Interviewer: A phenylalanine on one of the target's strands marks the site we are discussing. The target is a SLAP domain-containing protein, and the binder is a helical minibinder of 65 residues.

The target sequence is: MQKLLYEPTWDKALSDKDRTLINRVFLETKASTNNKIEFSKIREAFNHKGELLVMVLIHNSTKVEFVFKEEMLHYVENDIVIAAHVFTLPSLISEPGTSMPWTFIFPVETLRSMPALNNGKLEFAIN

The starting binder is: MTEEEKIYEEFLEIQKKGARALLKDRGLSDAVSDEKVEEGVKENIKNNYDIDRMYLVLKIILGPQ

Predicted complex (target, then binder):
């Protein structure tokens, strides 16, 4: 059974309102049984540095741990790749059978066009 | 000023600064007036956000990364 877990710093930082939203997204996306790593977008944001922040649930429905090592991720709006960036996050361990929130940051230089911040999704790069 | 108005104003200022940072990265600082940047940001907020979403975004900016 897929479980919602929080990385410790997230676990300390979130309000009850934040947890309610994240839990709702978890239940609505029904942590997949597809035996793969997938993302469900919670929220995107554009900060004062022009960086794109993409908050997601990372779903690990596999039987093994997953760690991001040189993983190319795309932020996509309407089938258009808005941003592409390589992530190596050795301290972030996605446990088997768990879903966890995380925010991916796309630096301003990785933005291919101006984000609309509407109906975006995060995905692994196909290429 | 109400709490909702404070959230909106803080969010608006952050979005305007971010848009300026993106324009600067592209060498387009002089291509768009401050009025046009603000107009575009306000329209995006109107179309895509409510108070709870703006609050969550502010928490994301300040939260764990």
């Amino acid at each position: 059974m897929q479980k919602l877990l929080y990385e410790p710093t997230w676990d300390k930082a979130l309000s009850d309102k934040d947890r309610t939203l994240i839990n709702r997204v978890f239940l609505e996306t029904k942590a997949s049984t597809n035996n793969k790593i997938e993302f469900s977008k919670i929220r995107e944001a554009f900060n004062h540095k022009g960086e794109l922040l993409v908050m997601v649930l990372i779903h690990n429905s596999t039987k093994v741990e997953f760690v991001f090592k040189e993983e190319m991720l795309h932020y996509v709006e309407n089938d258009i790749v808005i941003a592409a960036h390589v992530f190596t996050l050795p301290s972030l361990i996605s446990e088997p059978g768990t879903s966890m929130p995380w925010t991916f940051i796309f630096p301003v230089e990785t933005l291919r066009s101006m984000p609309a911040l509407n109906n975006g999704k995060l995905e692994f790069a196909i290429n | 000023m109400t709490e909702e108005e404070k959230i909106y104003e803080e969010f608006l200022e952050i979005q305007k600064k971010g848009a300026r940072a993106l324009l600067k990265d592209r060498g387009l600082s002089d291509a768009v007036s401050d009025e046009k940047v603000e107009e575009g940001v306000k329209e995006n907020i109107k179309n895509n956000y409510d108070i709870d979403r703006m609050y969550l975004v502010l928490k994301i900016i300040l939260g764990p990364q």

How is each candidate judged?

Designer: Against the parent sequence, meaning the best binder so far. All structures and binding verdicts here are computed predictions, not measurements.

Interviewer: In the binder's first helix, D25 rests against target V108. Where does D25→R stand relative to the parent sequence?

Designer: Behind it in predicted binding, with no reliable placement on the target. Reversing the charge may be unfavorable here, but the contacts don't show why.

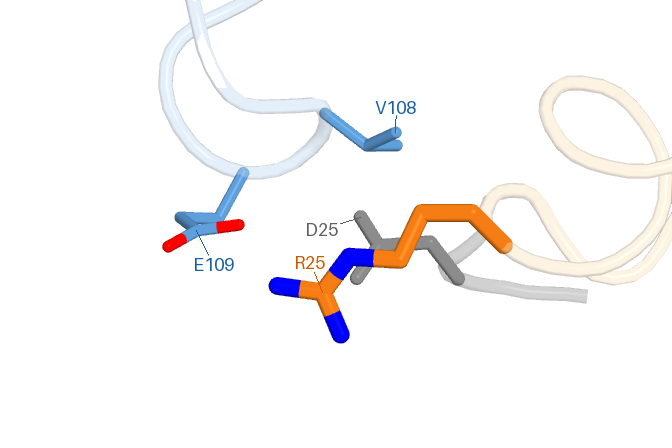
D25→R is shown near target V108 and E109, with the old side chain gray, the new one orange and target residues blue. In every panel, a dashed line is a polar contact in that particular model; some don't hold up in repeat predictions, and the text doesn't count them.

Interviewer: Its neighbor R26 hydrogen bonds to the backbone of target L111. How would R26→E change the interaction?

Designer: It would be expected to weaken it, and no convincing complex emerges. Arginine can donate hydrogen bonds to backbone carbonyls, whereas glutamate cannot, which probably matters at this loop.

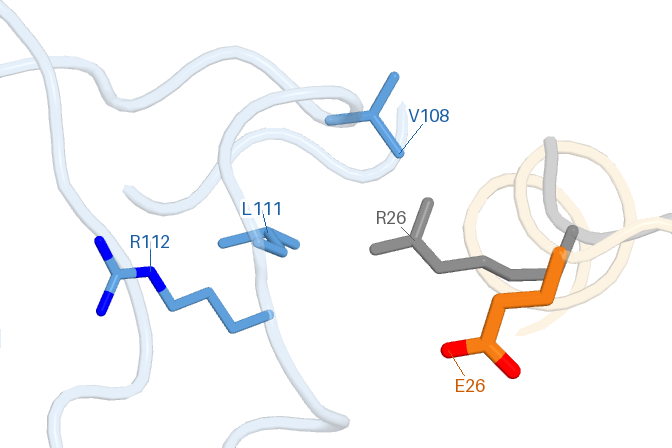
R26→E is laid onto the earlier design's pose, beside target V108, L111 and R112.

Interviewer: Q15, also in the first helix, lies against target F46 and hydrogen bonds to its backbone. Does Q15→W raise binding?

Designer: It doesn't; predicted binding falls, and the binder's position becomes uncertain. Tryptophan may be too bulky to reproduce the bond that glutamine's slender amide makes.

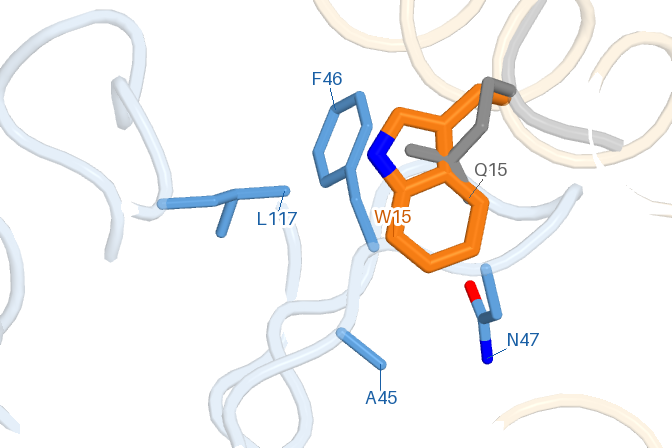
Q15→W is overlaid on the earlier design's pose, with target A45, F46, N47 and L117.

Interviewer: G18 in that helix only grazes target F46, N47, H48 and G50. What is the verdict on G18→F: tighter, looser or the same?

Designer: Looser, by prediction, with no dependable bound structure. The helix probably passes too close to the target to leave room for a ring.

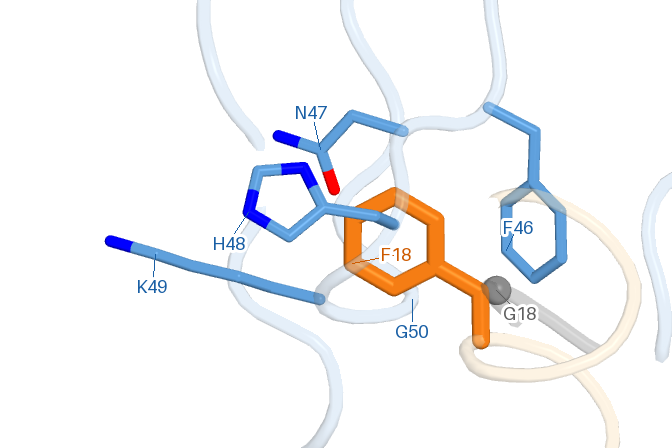
G18→F is placed on the earlier design's pose, alongside target F46 through G50.

Interviewer: A turn further along, binder A21 touches target K49. Where does A21→G stand?

Designer: It is predicted to trail the parent sequence, and its docking is unresolved. Glycine removes the contacting methyl group and tends to loosen helices, and either effect could contribute.

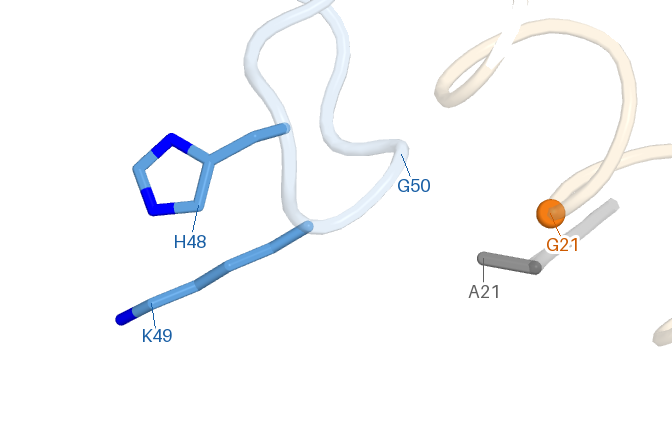
A21→G is shown with target H48, K49 and G50.

Interviewer: How would A21→Q, at that same contact with target K49, change things?

Designer: It would weaken modeled binding, again leaving no trustworthy pose. With both a smaller and a larger residue falling behind, I infer a snug space that suits alanine.

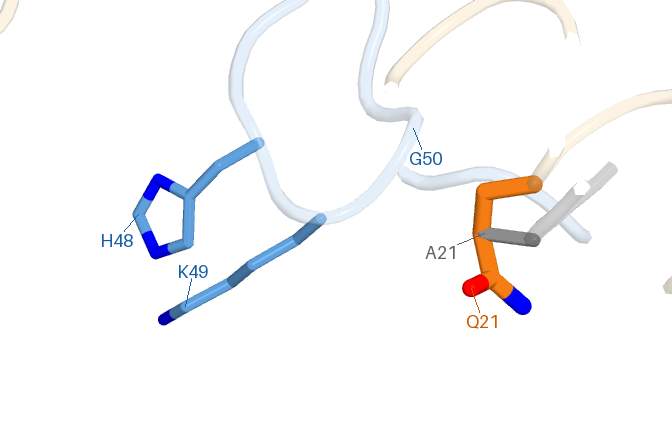
A21→Q appears beside target H48, K49 and G50.

Interviewer: Back at binder R26, with its bond to the backbone of target L111, does R26→I raise binding?

Designer: No, it lowers predicted binding, and the arrangement is unclear. Isoleucine, like glutamate, lacks a side-chain donor and arginine's reach, which may explain both results.

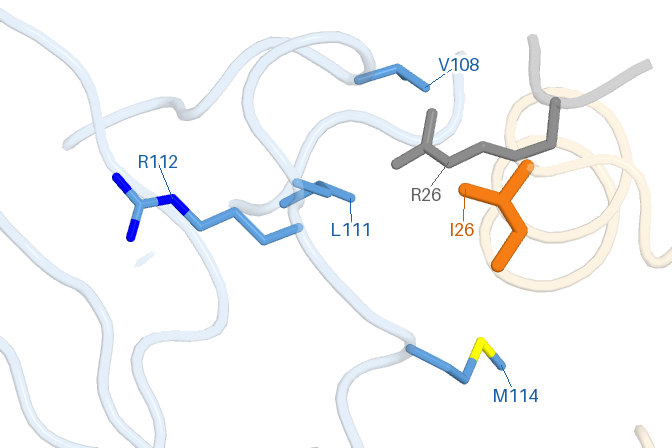
R26→I is shown with target V108, L111, R112 and M114.

Interviewer: Binder Q15 still meets target F46 and its backbone. What is your verdict on Q15→Y?

Designer: Looser, as computed, with no clear binding mode. Another aromatic falls short, suggesting that the amide's fit matters more than added ring surface. The starting binder remains the parent sequence.

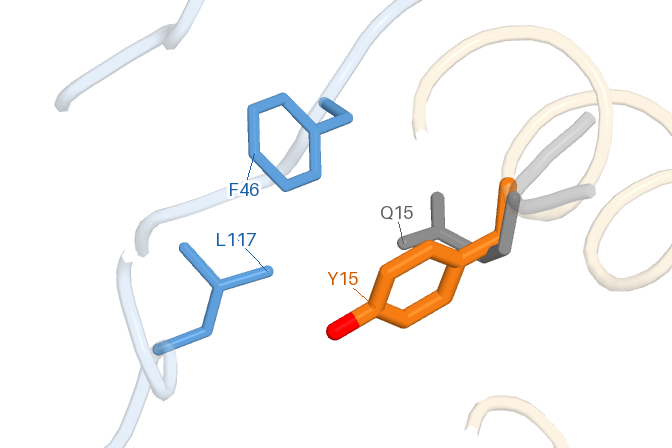
Q15→Y is drawn near target F46 and L117.

Interviewer: At the end of the binder's third helix, P64 contacts target W10 and A13. Where does P64→Q stand?

Designer: Ahead in predicted binding, so it becomes the parent sequence. Q64 lies against target I105 instead. Binder F11 gains contact with target A45 and binder L56 with target I22, while binder L22 loses target V108. Replacing rigid proline may let the helix end relax and the whole binder settle differently.

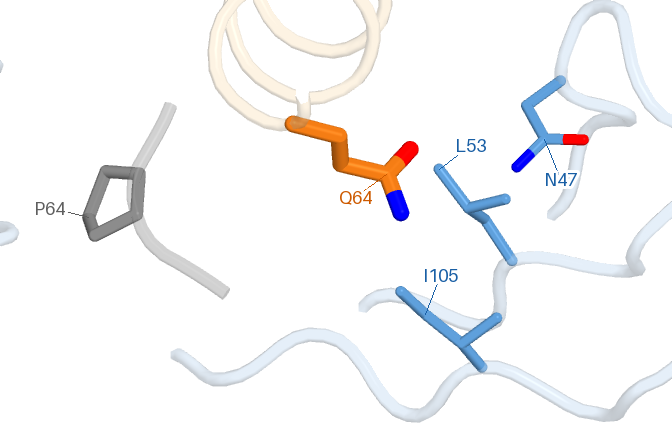
P64→Q is shown with the old binder laid onto the new pose, near target N47, L53 and I105.

Interviewer: In the same helix, D52 leans on target K17 and forms a salt bridge with it. How would D52→M change the interaction?

Designer: The prediction is that it would weaken it, and the complex cannot be modeled with confidence. Neutral methionine cannot pair with lysine's charge, which is the likely cost.

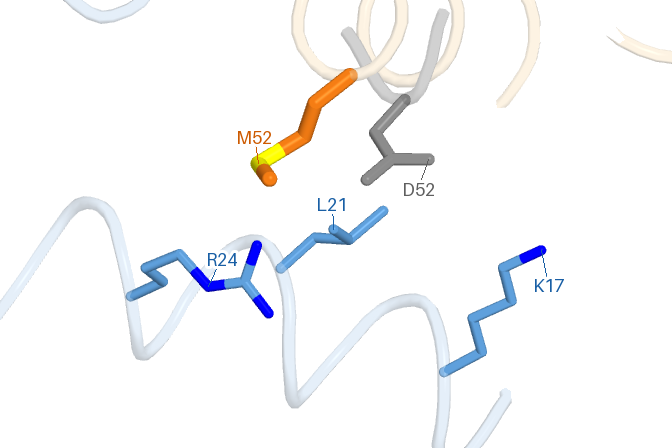
D52→M appears with target K17, L21 and R24.

Interviewer: V57, also in the third helix, now touches target R43. Does V57→M raise binding?

Designer: It does, by a large predicted margin, and the swap is kept. M57 retains target R43 and reaches target A45 and M55, although binder L56 loses target I22. The longer, flexible side chain probably fills space over the target's strands that valine leaves open. Methionine also suits a helix better.

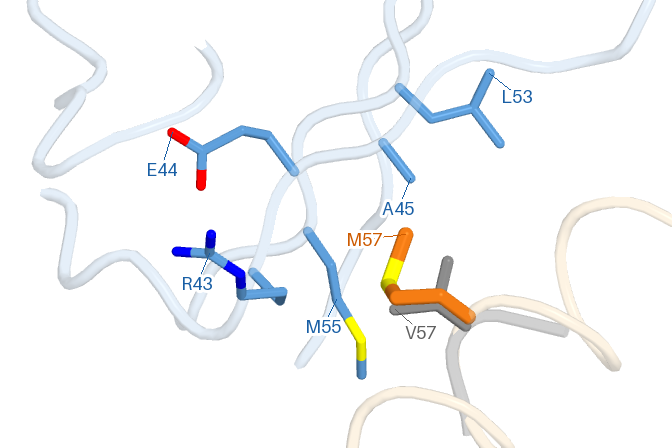
V57→M is shown among target R43, E44, A45, L53 and M55.

Interviewer: In the first helix, L22 nestles against target F46, L111 and M114. Is L22→V tighter, looser or the same?

Designer: Tighter in the model, so it carries forward. V22 keeps those partners and adds target G50. Binder R26 trades a bond to the backbone of target V108 for one to that of R112, and binder L23 loses target M114. A shorter hydrophobic side chain may let the helix sit closer.

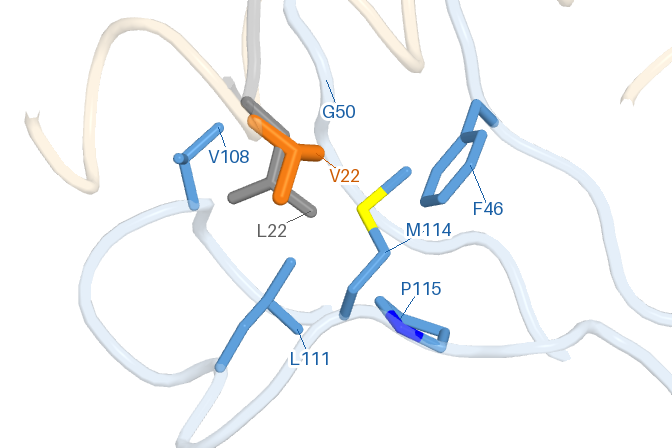
L22→V is drawn with target F46, G50, L111 and M114.

Interviewer: In the third helix, R53 touches target L21 and hydrogen bonds to the backbone of target I42, close to the target's positively charged R43. Where does R53→M stand?

Designer: Ahead, by prediction, and it joins the parent sequence. M53 fits against target L21, I42 and R43. Binder A19, L23 and L56 gain target F46, M114 and L21 respectively, while binder N48 and Q64 lose target N118 and L53. Relief from charge repulsion, together with nonpolar packing, plausibly outweighs the lost hydrogen bond.

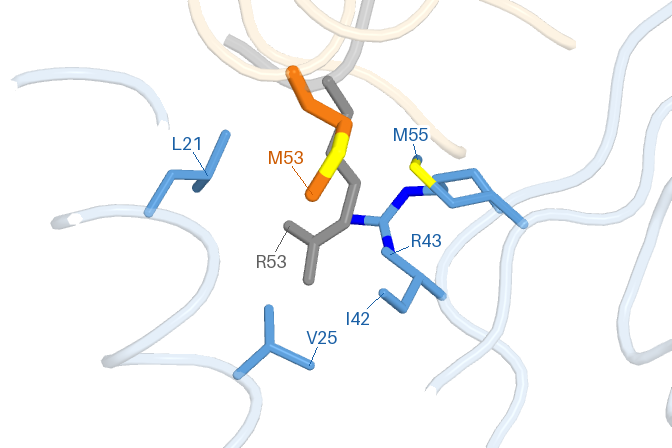
R53→M is shown beside target L21, V25, I42, R43 and M55.

Interviewer: Binder D52 still pairs with target K17. How would D52→N change the interaction?

Designer: It would weaken predicted binding. N52 only brushes target K17 and L21, and binder A19, L56 and M57 lose target F46, L21 and E44 respectively. Asparagine is nearly aspartate's shape but neutral, so this result, like methionine's, points to the charge.

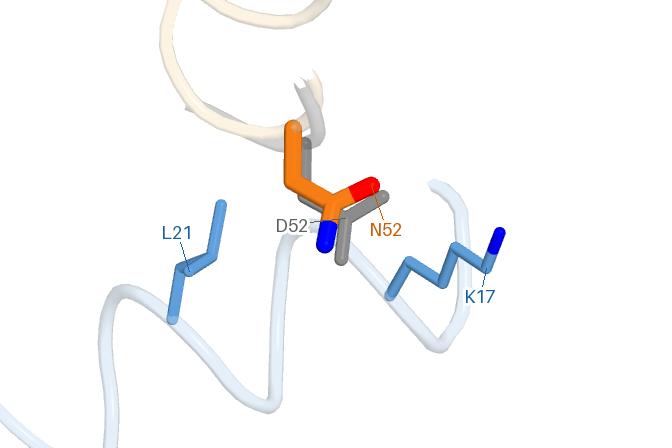
D52→N appears next to target K17 and L21.

Interviewer: In the second helix, N48 hydrogen bonds through its own backbone to target R43. Does N48→T raise binding?

Designer: It doesn't; computed binding is about flat, so the parent sequence stays. T48 makes the same bond, though binder Q64 loses a hydrogen bond to target N47. A contact made by the backbone probably depends little on this side-chain change.

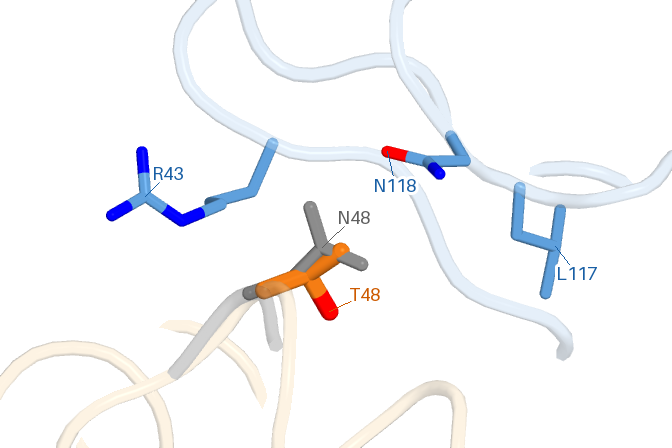
N48→T is shown with target R43, L117 and N118.

Interviewer: Binder R26 now bonds to the backbone of target L111 and R112 and rests on target S113. What is the verdict on R26→Y?

Designer: Looser, according to the prediction. Y26 touches target S113 and M114 and bonds to their backbone instead. Binder A19 loses target F46, and binder Q64 loses its bond to target N47. Taken with glutamate and isoleucine, this suggests that the loop prefers arginine's particular geometry and charge.

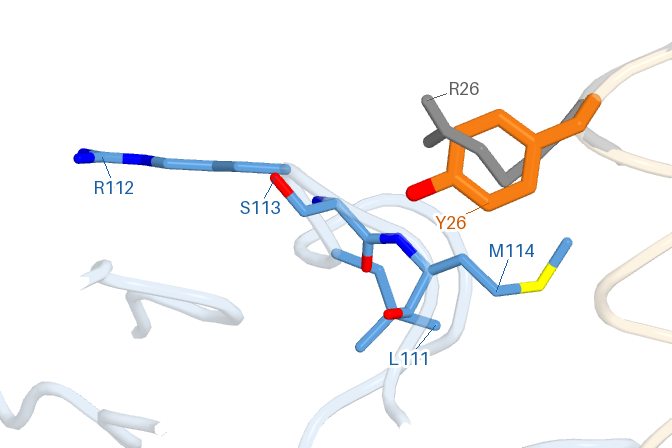
R26→Y is drawn beside target L111, R112, S113 and M114.

Interviewer: Which candidate is best overall?

Designer: The one carrying P64→Q + V57→M + L22→V + R53→M. It is predicted to bind far better than the start, and its interface is modeled with confidence.

Its sequence is: MTEEEKIYEEFLEIQKKGARAVLKDRGLSDAVSDEKVEEGVKENIKNNYDIDMMYLMLKIILGQQ

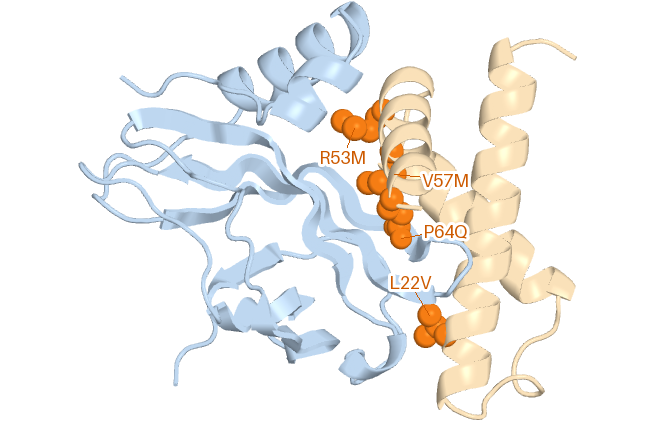
The whole final complex shows the target in pale blue and the binder in pale orange, with side chains that differ from the start as orange spheres.

Interviewer: What does this target want from a binder?

Designer: Along the binder's first helix, the predictions favor a close fit around target F46 and the nearby loops. That means an amide at Q15 for the backbone bond, small residues at G18 and A21, a compact hydrophobe at V22, and R26 reaching the backbone of target L111 and R112.

Along the third helix, they favor flexible nonpolar side chains at M53 and especially M57, covering target L21, I42, R43, A45 and M55. They also favor a negative charge at binder D52 facing target K17, and glutamine over proline at binder position 64, near target N47 and I105.

On the binder, they argue against aromatic rings at 15, 18 and 26, arginine at 25 or 53, shrinking or enlarging A21, and giving up the charge of R26 or D52.